# Reshaping a minibinder against a thioredoxin-like fold protein

The surface our binder covers on this thioredoxin-like fold domain-containing protein is a short helix and its neighboring loops. It offers exposed isoleucine, valine and methionine side chains, bordered by serines and open backbone. The binder is a helical protein of 94 residues.

Target: MTKQNIKVLGSGCATCETLYNKVLAVAKEIEPTTEVEYSTDISKIVELGAMSSPVFAINDKIITAGRIPDDEEIKTAILENSKI

Starting binder: GPPEKFSEEEVRRIIREAAKEMGKEAEKYADVFFEILKELGYLSFVKKMEEEQIMLLFGNMFLMAKRQRISATNREKLKEVAREVVKRFKKAMQ

The predicted pose of the binder on its target:
């Protein structure tokens, strides 16, 4: 069981893949066993309430949409949403 | 403002593609929402959006209609849905 649900959602474009790889790299730097879900399902994006993509979400909360956050922003979001 | 990226026919095609990806129930709403966007004068705004944003616009309109149990044939209520969702997208894109 993962302690947090980290997701990247988008259309599968180069920008979406870039976000996924950044989020995965930062997440594994914090905890090597971390998993990051990657999905191109438009229904999932809409159900989260997103109006832009790509989407970086943790525990079904949108962290960023329509842009790629820098590594510090990703790290902060993961640490703040860690269940300790 | 930003230039238009798509023709009217391209917007219609993008909306139909989004509906296909969301399933057969969503496909029932594609053409009526496109015609509503046109009737309400929203196509000039929509034509300036990125393709993925147009798909998300349709998805949000369909989801709102589905959650409010609005039939694809209830044009007046679907107009209300379109107005609300376009308002949200205009705010989000500022």
């Amino acid at each position: 069981m993962t302690k947090q649900n980290i997701k990247v959602l988008g259309s599968g474009c180069a920008t979406c893949e870039t976000l996924y790889n950044k989020v995965l790299a930062v997440a594994k730097e914090i905890e090597p066993t971390t998993e990051v879900e990657y999905s191109t399902d438009i229904s999932k994006i809409v159900e989260l309430g997103a109006m832009s993509s790509p989407v970086f979400a943790i525990n079904d909360k949108i962290i960023t949409a329509g842009r790629i956050p820098d590594d510090e922003e990703i790290k902060t979001a993961i640490l703040e949403n860690s269940k300790i | 403002g930003p230039p238009e990226k798509f023709s009217e026919e391209e917007v219609r095609r993008i909306i139909r593609e989004a509906a296909k990806e969301m399933g057969k129930e969503a496909e029932k709403y594609a053409d009526v929402f496109f015609e509503i966007l046109k009737e309400l004068g929203y196509l000039s705004f929509v034509k300036k959006m990125e393709e993925e944003q147009i798909m998300l616009l349709f998805g949000n309109m369909f989801l709102m209609a589905k959650r409010q149990r609005i039939s694809a044939t209830n044009r007046e209520k679907l107009k209300e849905v379109a107005r609300e969702v376009v308002k949200r997208f205009k705010k989000a894109m500022q």

All structures and outcomes here come from structure prediction, and none has been tested experimentally. Each step mutates the template, meaning the best binder so far, and is judged against it.

At the outset, the binder's fourth helix lies across the site, with Glu52 at the target's serines and Met55, Leu56 and Leu63 along the target's helix. From the binder's first helix, Met22 meets target Ile42; from its fifth, Phe89 and Ala92 meet target Met51.

## Step 1: Glu52Gln and Gly59Trp

Glu52Gln with Gly59Trp gives a predicted loss. Binder Glu52 hydrogen-bonds to target Ser11 and Ser53, whereas the neutral glutamine only grazes them. Trp59 reaches target Ile42, but binder Met55 and Leu56 lose that residue, as though the indole wedges the helices apart. The template stays.

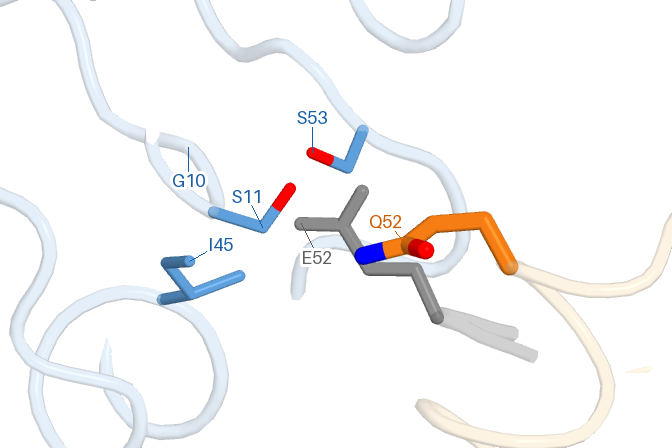
Glu52Gln near target Ser11 and Ser53, with the old side chain gray, the new one orange and target residues blue. Only one of the repeated predictions is pictured each time, with dashes for its possible hydrogen bonds; a bond that most other predictions lack is treated as absent in the text.

## Step 2: Glu21Arg and Glu52Asp

Computed binding goes up with Glu21Arg and Glu52Asp. In the first helix, Glu21 hardly reaches target Ile42; arginine lies against it and hydrogen-bonds to the target's Thr40 backbone. The shorter Asp52 gives up target Ser11 and directs its carboxylate at both the side chain and backbone of target Ser53. Either could be responsible, and both enter the template.

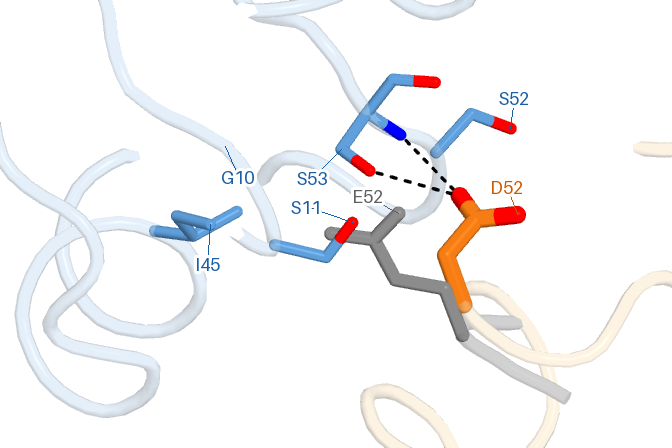
Glu52Asp beside target Ser11, Ser52 and Ser53.

## Step 3: Leu56Met and Ala92Val

Leu56Met and Ala92Val are strongly disfavored by the calculation. Met56 keeps leucine's contacts with target Ile45, Met51 and Ser52 and adds Ile42, while Val92 closes up to target Met51. The contacts do not explain the loss, and neither mutation is kept.

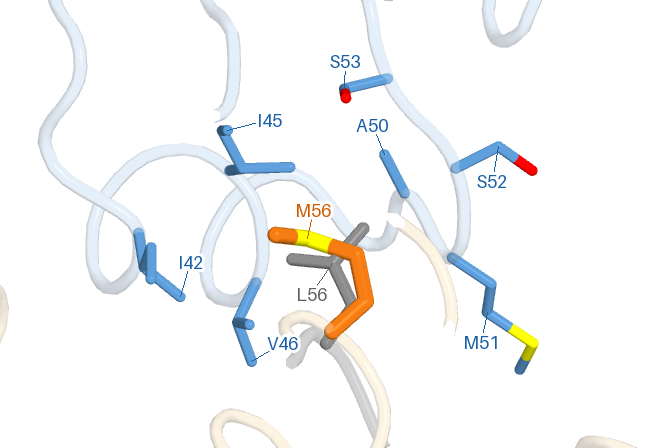
Leu56Met among target Ile42, Ile45, Met51 and Ser52.

## Step 4: Gly59Leu and Asn60Trp

Together, Gly59Leu and Asn60Trp are expected to hurt. Leu59 adds contact with target Ile42, Ser43 and Val46. Where Asn60 meets only target Val46, tryptophan also covers the Gly49–Met51 loop and bonds to the Ala50 backbone. However, binder Arg21 and Met22 come off target Ile42, and Asp52 loses its backbone bond. The bulk seems to unseat existing contacts, and we drop the pair.

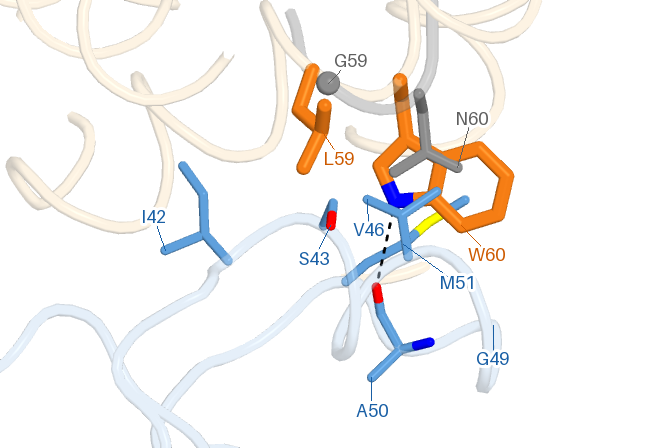
Asn60Trp and Gly59Leu facing target Ile42, Val46, Ala50 and Met51.

## Step 5: Gln53Met and Asn60Tyr

With Gln53Met and Asn60Tyr, computed binding goes down. Binder position 53 trades a hydrogen bond to target Ser52 for nonpolar contact with Met51. Tyr60 bonds to the backbone of target Gly49 and Ala50, but binder Arg21 and Asp52 lose their own backbone bonds, which may outweigh that. The template is unchanged.

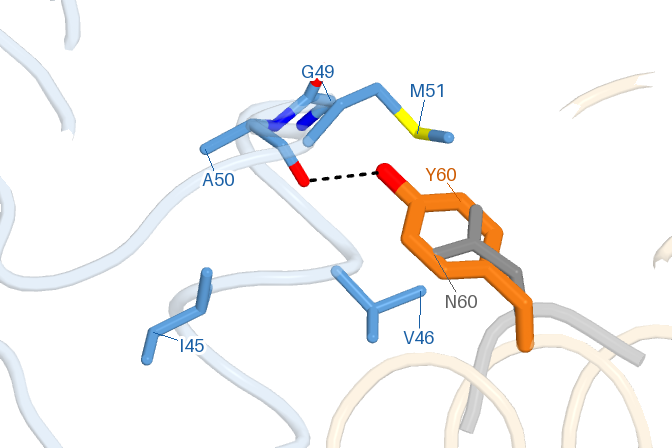
Asn60Tyr near target Val46, Gly49, Ala50 and Met51.

## Step 6: Leu63Met and Arg88Ala

Leu63Met plus Arg88Ala is predicted to be neutral. Met63 retains leucine's contacts with target Ser43 and Val46 and extends to Glu47. Binder position 88 only brushes target Met51, with either side chain. Neither is carried forward.

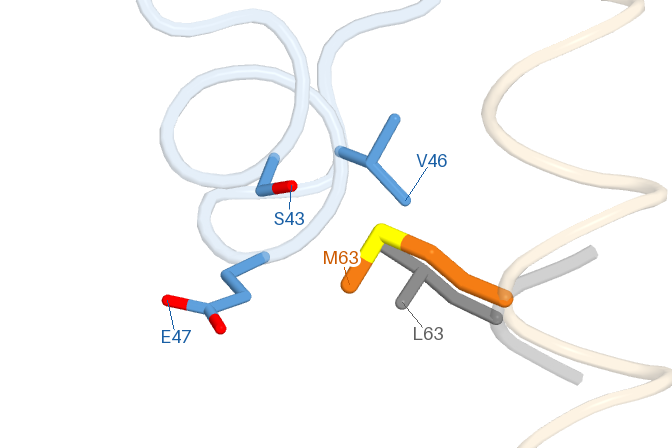
Leu63Met alongside target Ser43, Val46 and Glu47.

## Step 7: Met22Asn and Ala92Met

A large predicted loss follows Met22Asn and Ala92Met. The model no longer places the binder reliably, so there are no new contacts to read. Asparagine is probably a poor substitute for methionine against target Ile42, and Met92 may crowd target Met51. Both are discarded.

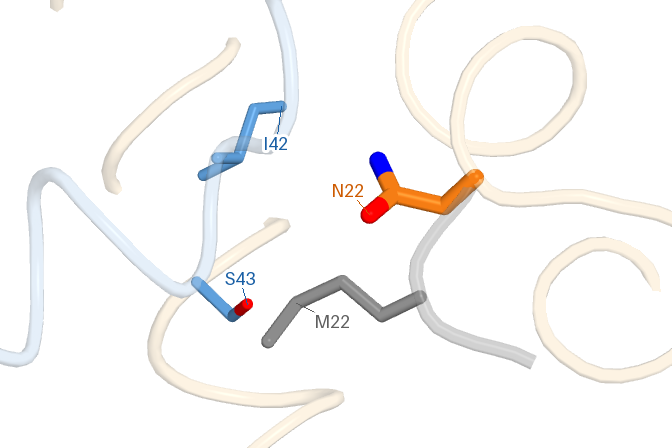
Met22Asn by target Ile42 and Ser43.

## Step 8: Leu56Ala and Phe89Val

Leu56Ala with Phe89Val is predicted to be highly deleterious. Again the binder's position is uncertain. Both original side chains cover target Met51, and Leu56 also meets target Ile45 and Ser52, so shrinking them plausibly hollows out the interface. We keep the template.

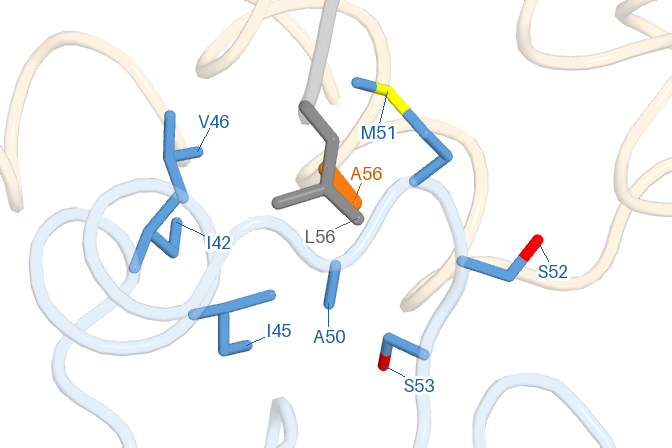
Leu56Ala amid target Ile45, Met51 and Ser52.

## Step 9: Glu9Ala and Asn60His

Glu9Ala and Asn60His bring a predicted gain. Binder position 9 has no persistent target contact before or after. His60 keeps asparagine's contact with target Val46, adds Gly49 and hydrogen-bonds to the Ala50 backbone. Tryptophan and tyrosine make that bond too, but the smaller imidazole may fit without disturbing other contacts. An indirect effect of Ala9 remains possible, and both join the template.

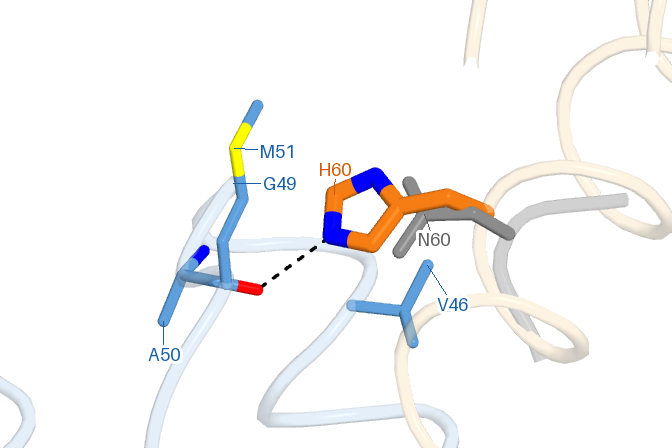
Asn60His next to target Val46, Gly49 and Ala50.

## Step 10: Leu63Phe and Phe89Ile

The calculation disfavors Leu63Phe with Phe89Ile. Phe63 adds target Glu47 to leucine's Val46 contact, but Ile89 largely lets go of target Met51. Hydrogen bonds from binder Asp52 to the target's Ser53 backbone and from binder Gln53 to target Ser52 also disappear, suggesting a shifted fit. Neither mutation stays.

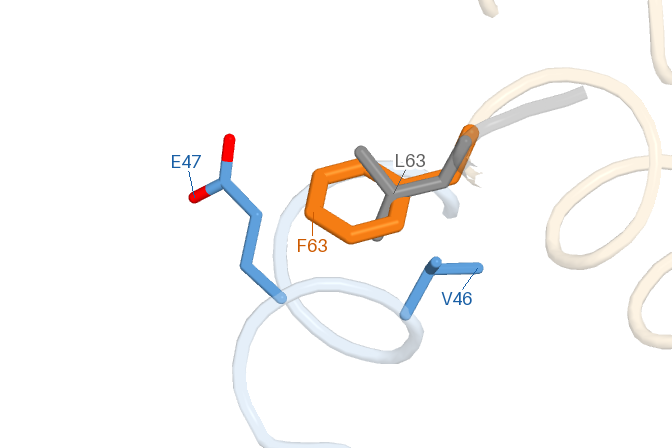
Leu63Phe beside target Val46 and Glu47.

## Step 11: Arg88Tyr and Phe89Leu

Arg88Tyr and Phe89Leu lower computed binding. Both fifth-helix positions touch target Met51 before and after, so the contacts give no clear reason. Leucine may simply suit the methionine less well than an aromatic face does. The template stands.

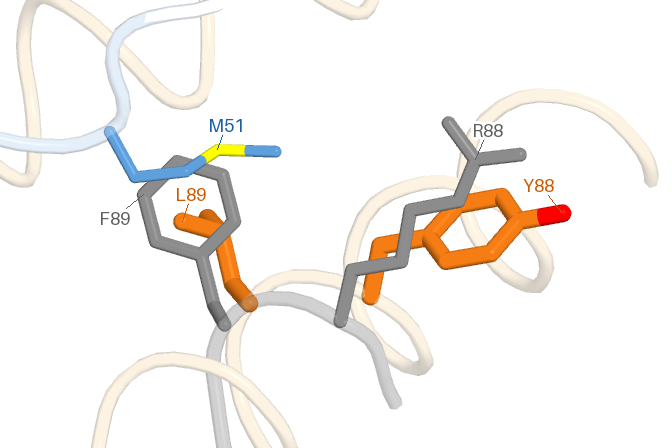
Arg88Tyr and Phe89Leu around target Met51.

## Step 12: Leu56Arg and Leu63Tyr

Leu56Arg and Leu63Tyr are expected to hurt badly. No dependable binding mode emerges. Arginine would bring a charge against target Ile45 and Met51, a likely penalty, although Tyr63 near target Val46 may contribute. We set both aside.

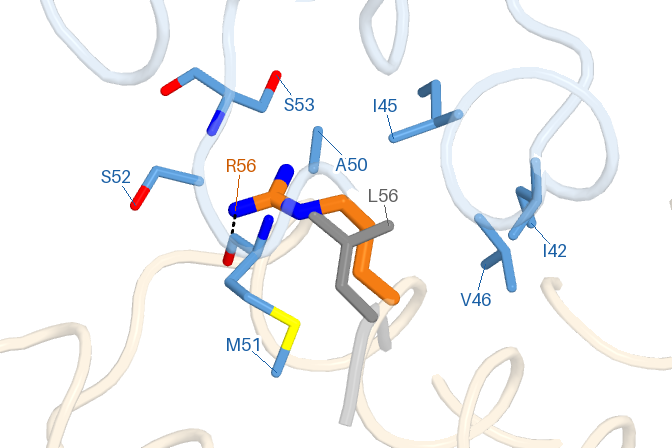
Leu56Arg near target Ile42, Ile45 and Met51.

## Step 13: Leu56Tyr and Leu63Met

Leu56Tyr with Leu63Met is favored by the calculation. Tyr56 preserves leucine's contacts, extends to target Ile42 and Ser53, and hydrogen-bonds to that serine. A ring tipped with a hydroxyl suits a nonpolar patch with a polar rim. Met63 spreads from target Val46 to Ser43 and Glu47. Its earlier neutral pairing hints that tyrosine matters more, without isolating it. Both go into the template.

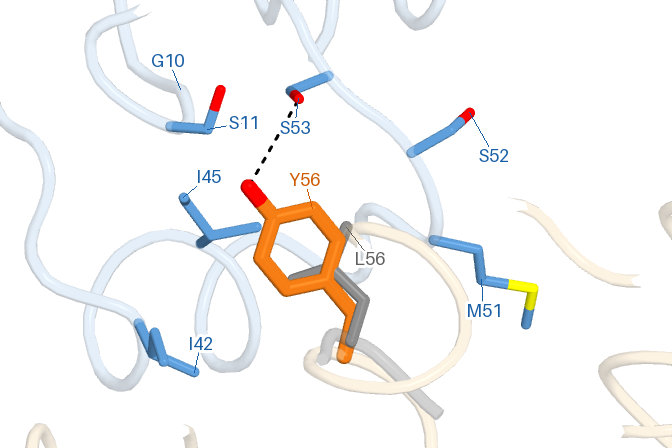
Leu56Tyr among target Ile42, Ile45, Met51 and Ser53.

## Step 14: Tyr56Trp and Phe89Met

Computed binding falls sharply with Tyr56Trp and Phe89Met. Trp56 newly reaches target Gly10, Ala50 and Val55, but gives up Ile42 and the hydrogen bond to Ser53. Binder Asp52 also loses its backbone bond, so the larger ring may disrupt this polar cluster. Met89 still touches target Met51. We retain the template.

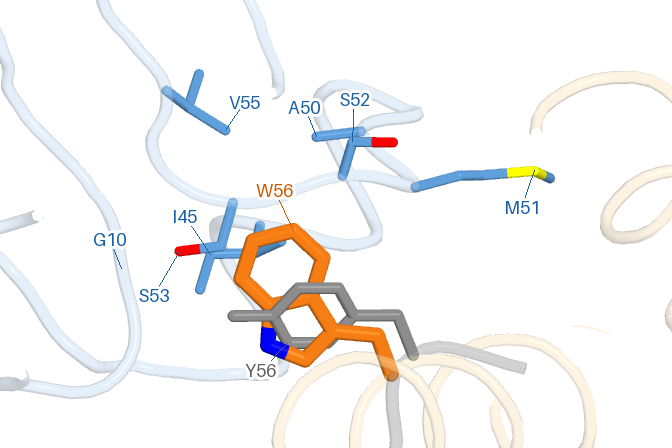
Tyr56Trp near target Gly10, Ile45, Ser53 and Val55.

## Step 15: Asp52His and Gly59Phe

Asp52His and Gly59Phe produce a large predicted loss. His52 rests against target Ser52, without aspartate's bonds to target Ser53. Phe59 meets target Ile42 while binder Arg21 and Met22 lose it, again suggesting that bulk at 59 displaces its neighbors. Neither is adopted.

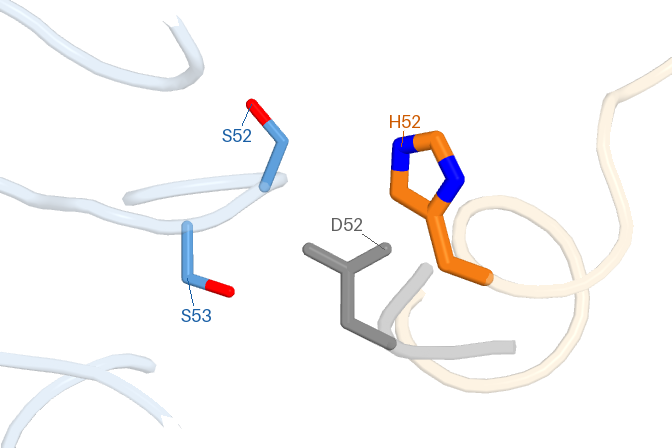
Asp52His beside target Ser52 and Ser53.

## Step 16: Ala18Lys and Met22Leu

The pair Ala18Lys and Met22Leu is predicted to be very deleterious. The binder cannot be positioned with confidence. Ala18 sits just at the edge of target Ile42, where a long, charged lysine may not fit, and branched leucine may not reproduce Met22's contact there. The template remains.

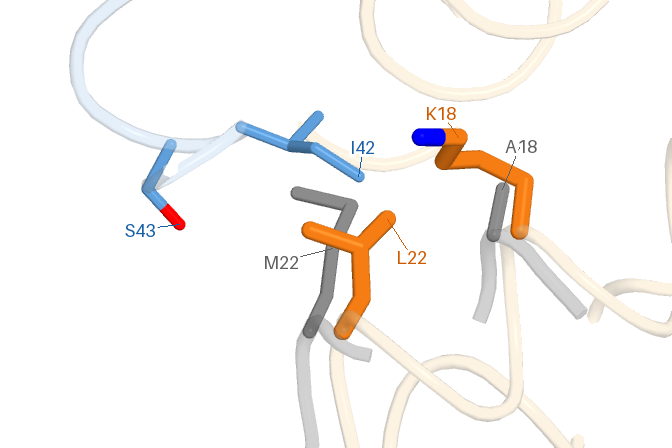
Met22Leu and Ala18Lys near target Ile42 and Ser43.

## Step 17: Ala18Met and Phe89Val

For Ala18Met with Phe89Val, computed binding drops steeply. Met18 engages target Ile42, but binder Met22 loses it and Arg21 loses its bond to target Thr40, consistent with crowding. Val89 still touches target Met51, though with a smaller surface than phenylalanine. Both are left behind.

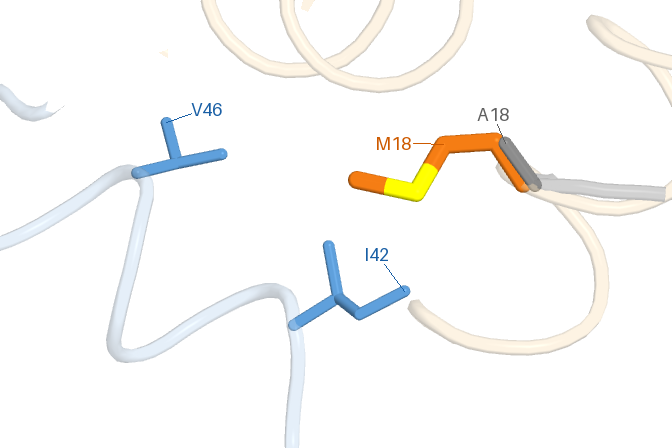
Ala18Met facing target Ile42 and Val46.

## Step 18: Tyr56Trp and Phe89Leu

Tyr56Trp with Phe89Leu is heavily disfavored. Leu89 maintains contact with target Met51, and Trp56 behaves as before, with both it and binder Asp52 losing a bond to target Ser53. The repetition casts suspicion on tryptophan, but both variants also lack Phe89. The template is kept.

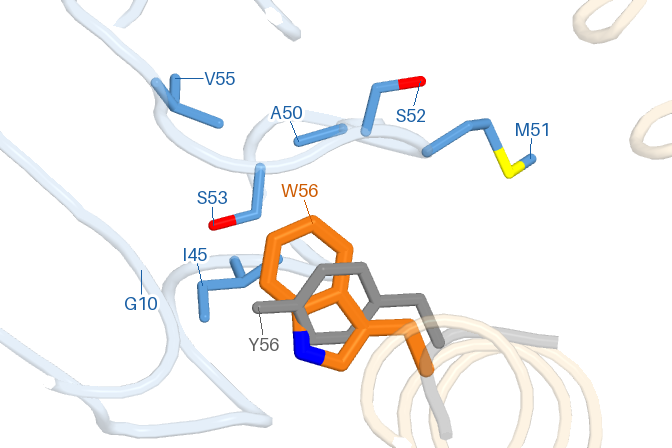
Tyr56Trp among target Ile45, Met51, Ser53 and Val55.

## The resulting binder

The best design comes from step 13 and carries Glu9Ala, Glu21Arg, Glu52Asp, Leu56Tyr, Asn60His and Leu63Met. Its predicted binding is far better than the starting binder's, and its interface is modelled with confidence.

Final binder: GPPEKFSEAEVRRIIREAAKRMGKEAEKYADVFFEILKELGYLSFVKKMEEDQIMYLFGHMFMMAKRQRISATNREKLKEVAREVVKRFKKAMQ

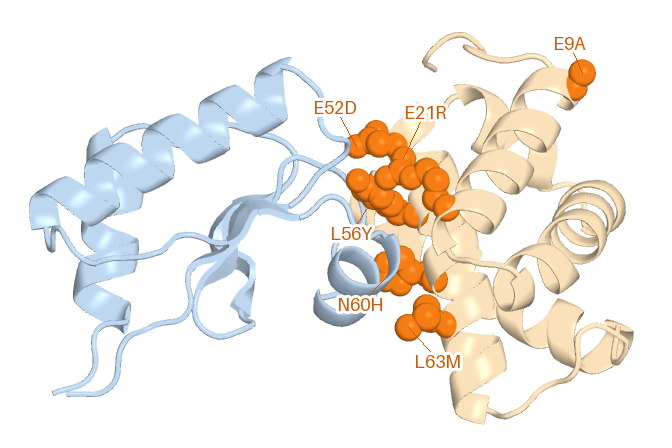
The whole final complex, with the target pale blue, the binder pale orange and side chains that differ from the start as orange spheres.

## What this target wants

The predictions favor nonpolar cover over target Ile42, Ile45, Val46 and Met51, edged with hydrogen bonds. At the center, they favor tyrosine at binder position 56, spanning the nonpolar patch and sharing target Ser53 with a short carboxylate, Asp52. Binder Gln53 sits alongside, against target Ser52. Arg21 and the compact His60 supply donors for the target backbone at Thr40 and Ala50. Binder Met22 covers target Ile42, Phe89 and the small Ala92 flank target Met51, and methionine or leucine at 63 lies over target Val46.

Because mutations come in pairs, the cautions are inferences. The calculations disfavor enlarging binder Ala18, Gly59 or Ala92, replacing Met22 or Phe89, removing the carboxylate at 52, and putting large aromatics at 60 or 63. At 56, variants with alanine, arginine, methionine or tryptophan all fare poorly. Added contact tends to be favored only when the existing fit around target Ile42 and Ser53 survives.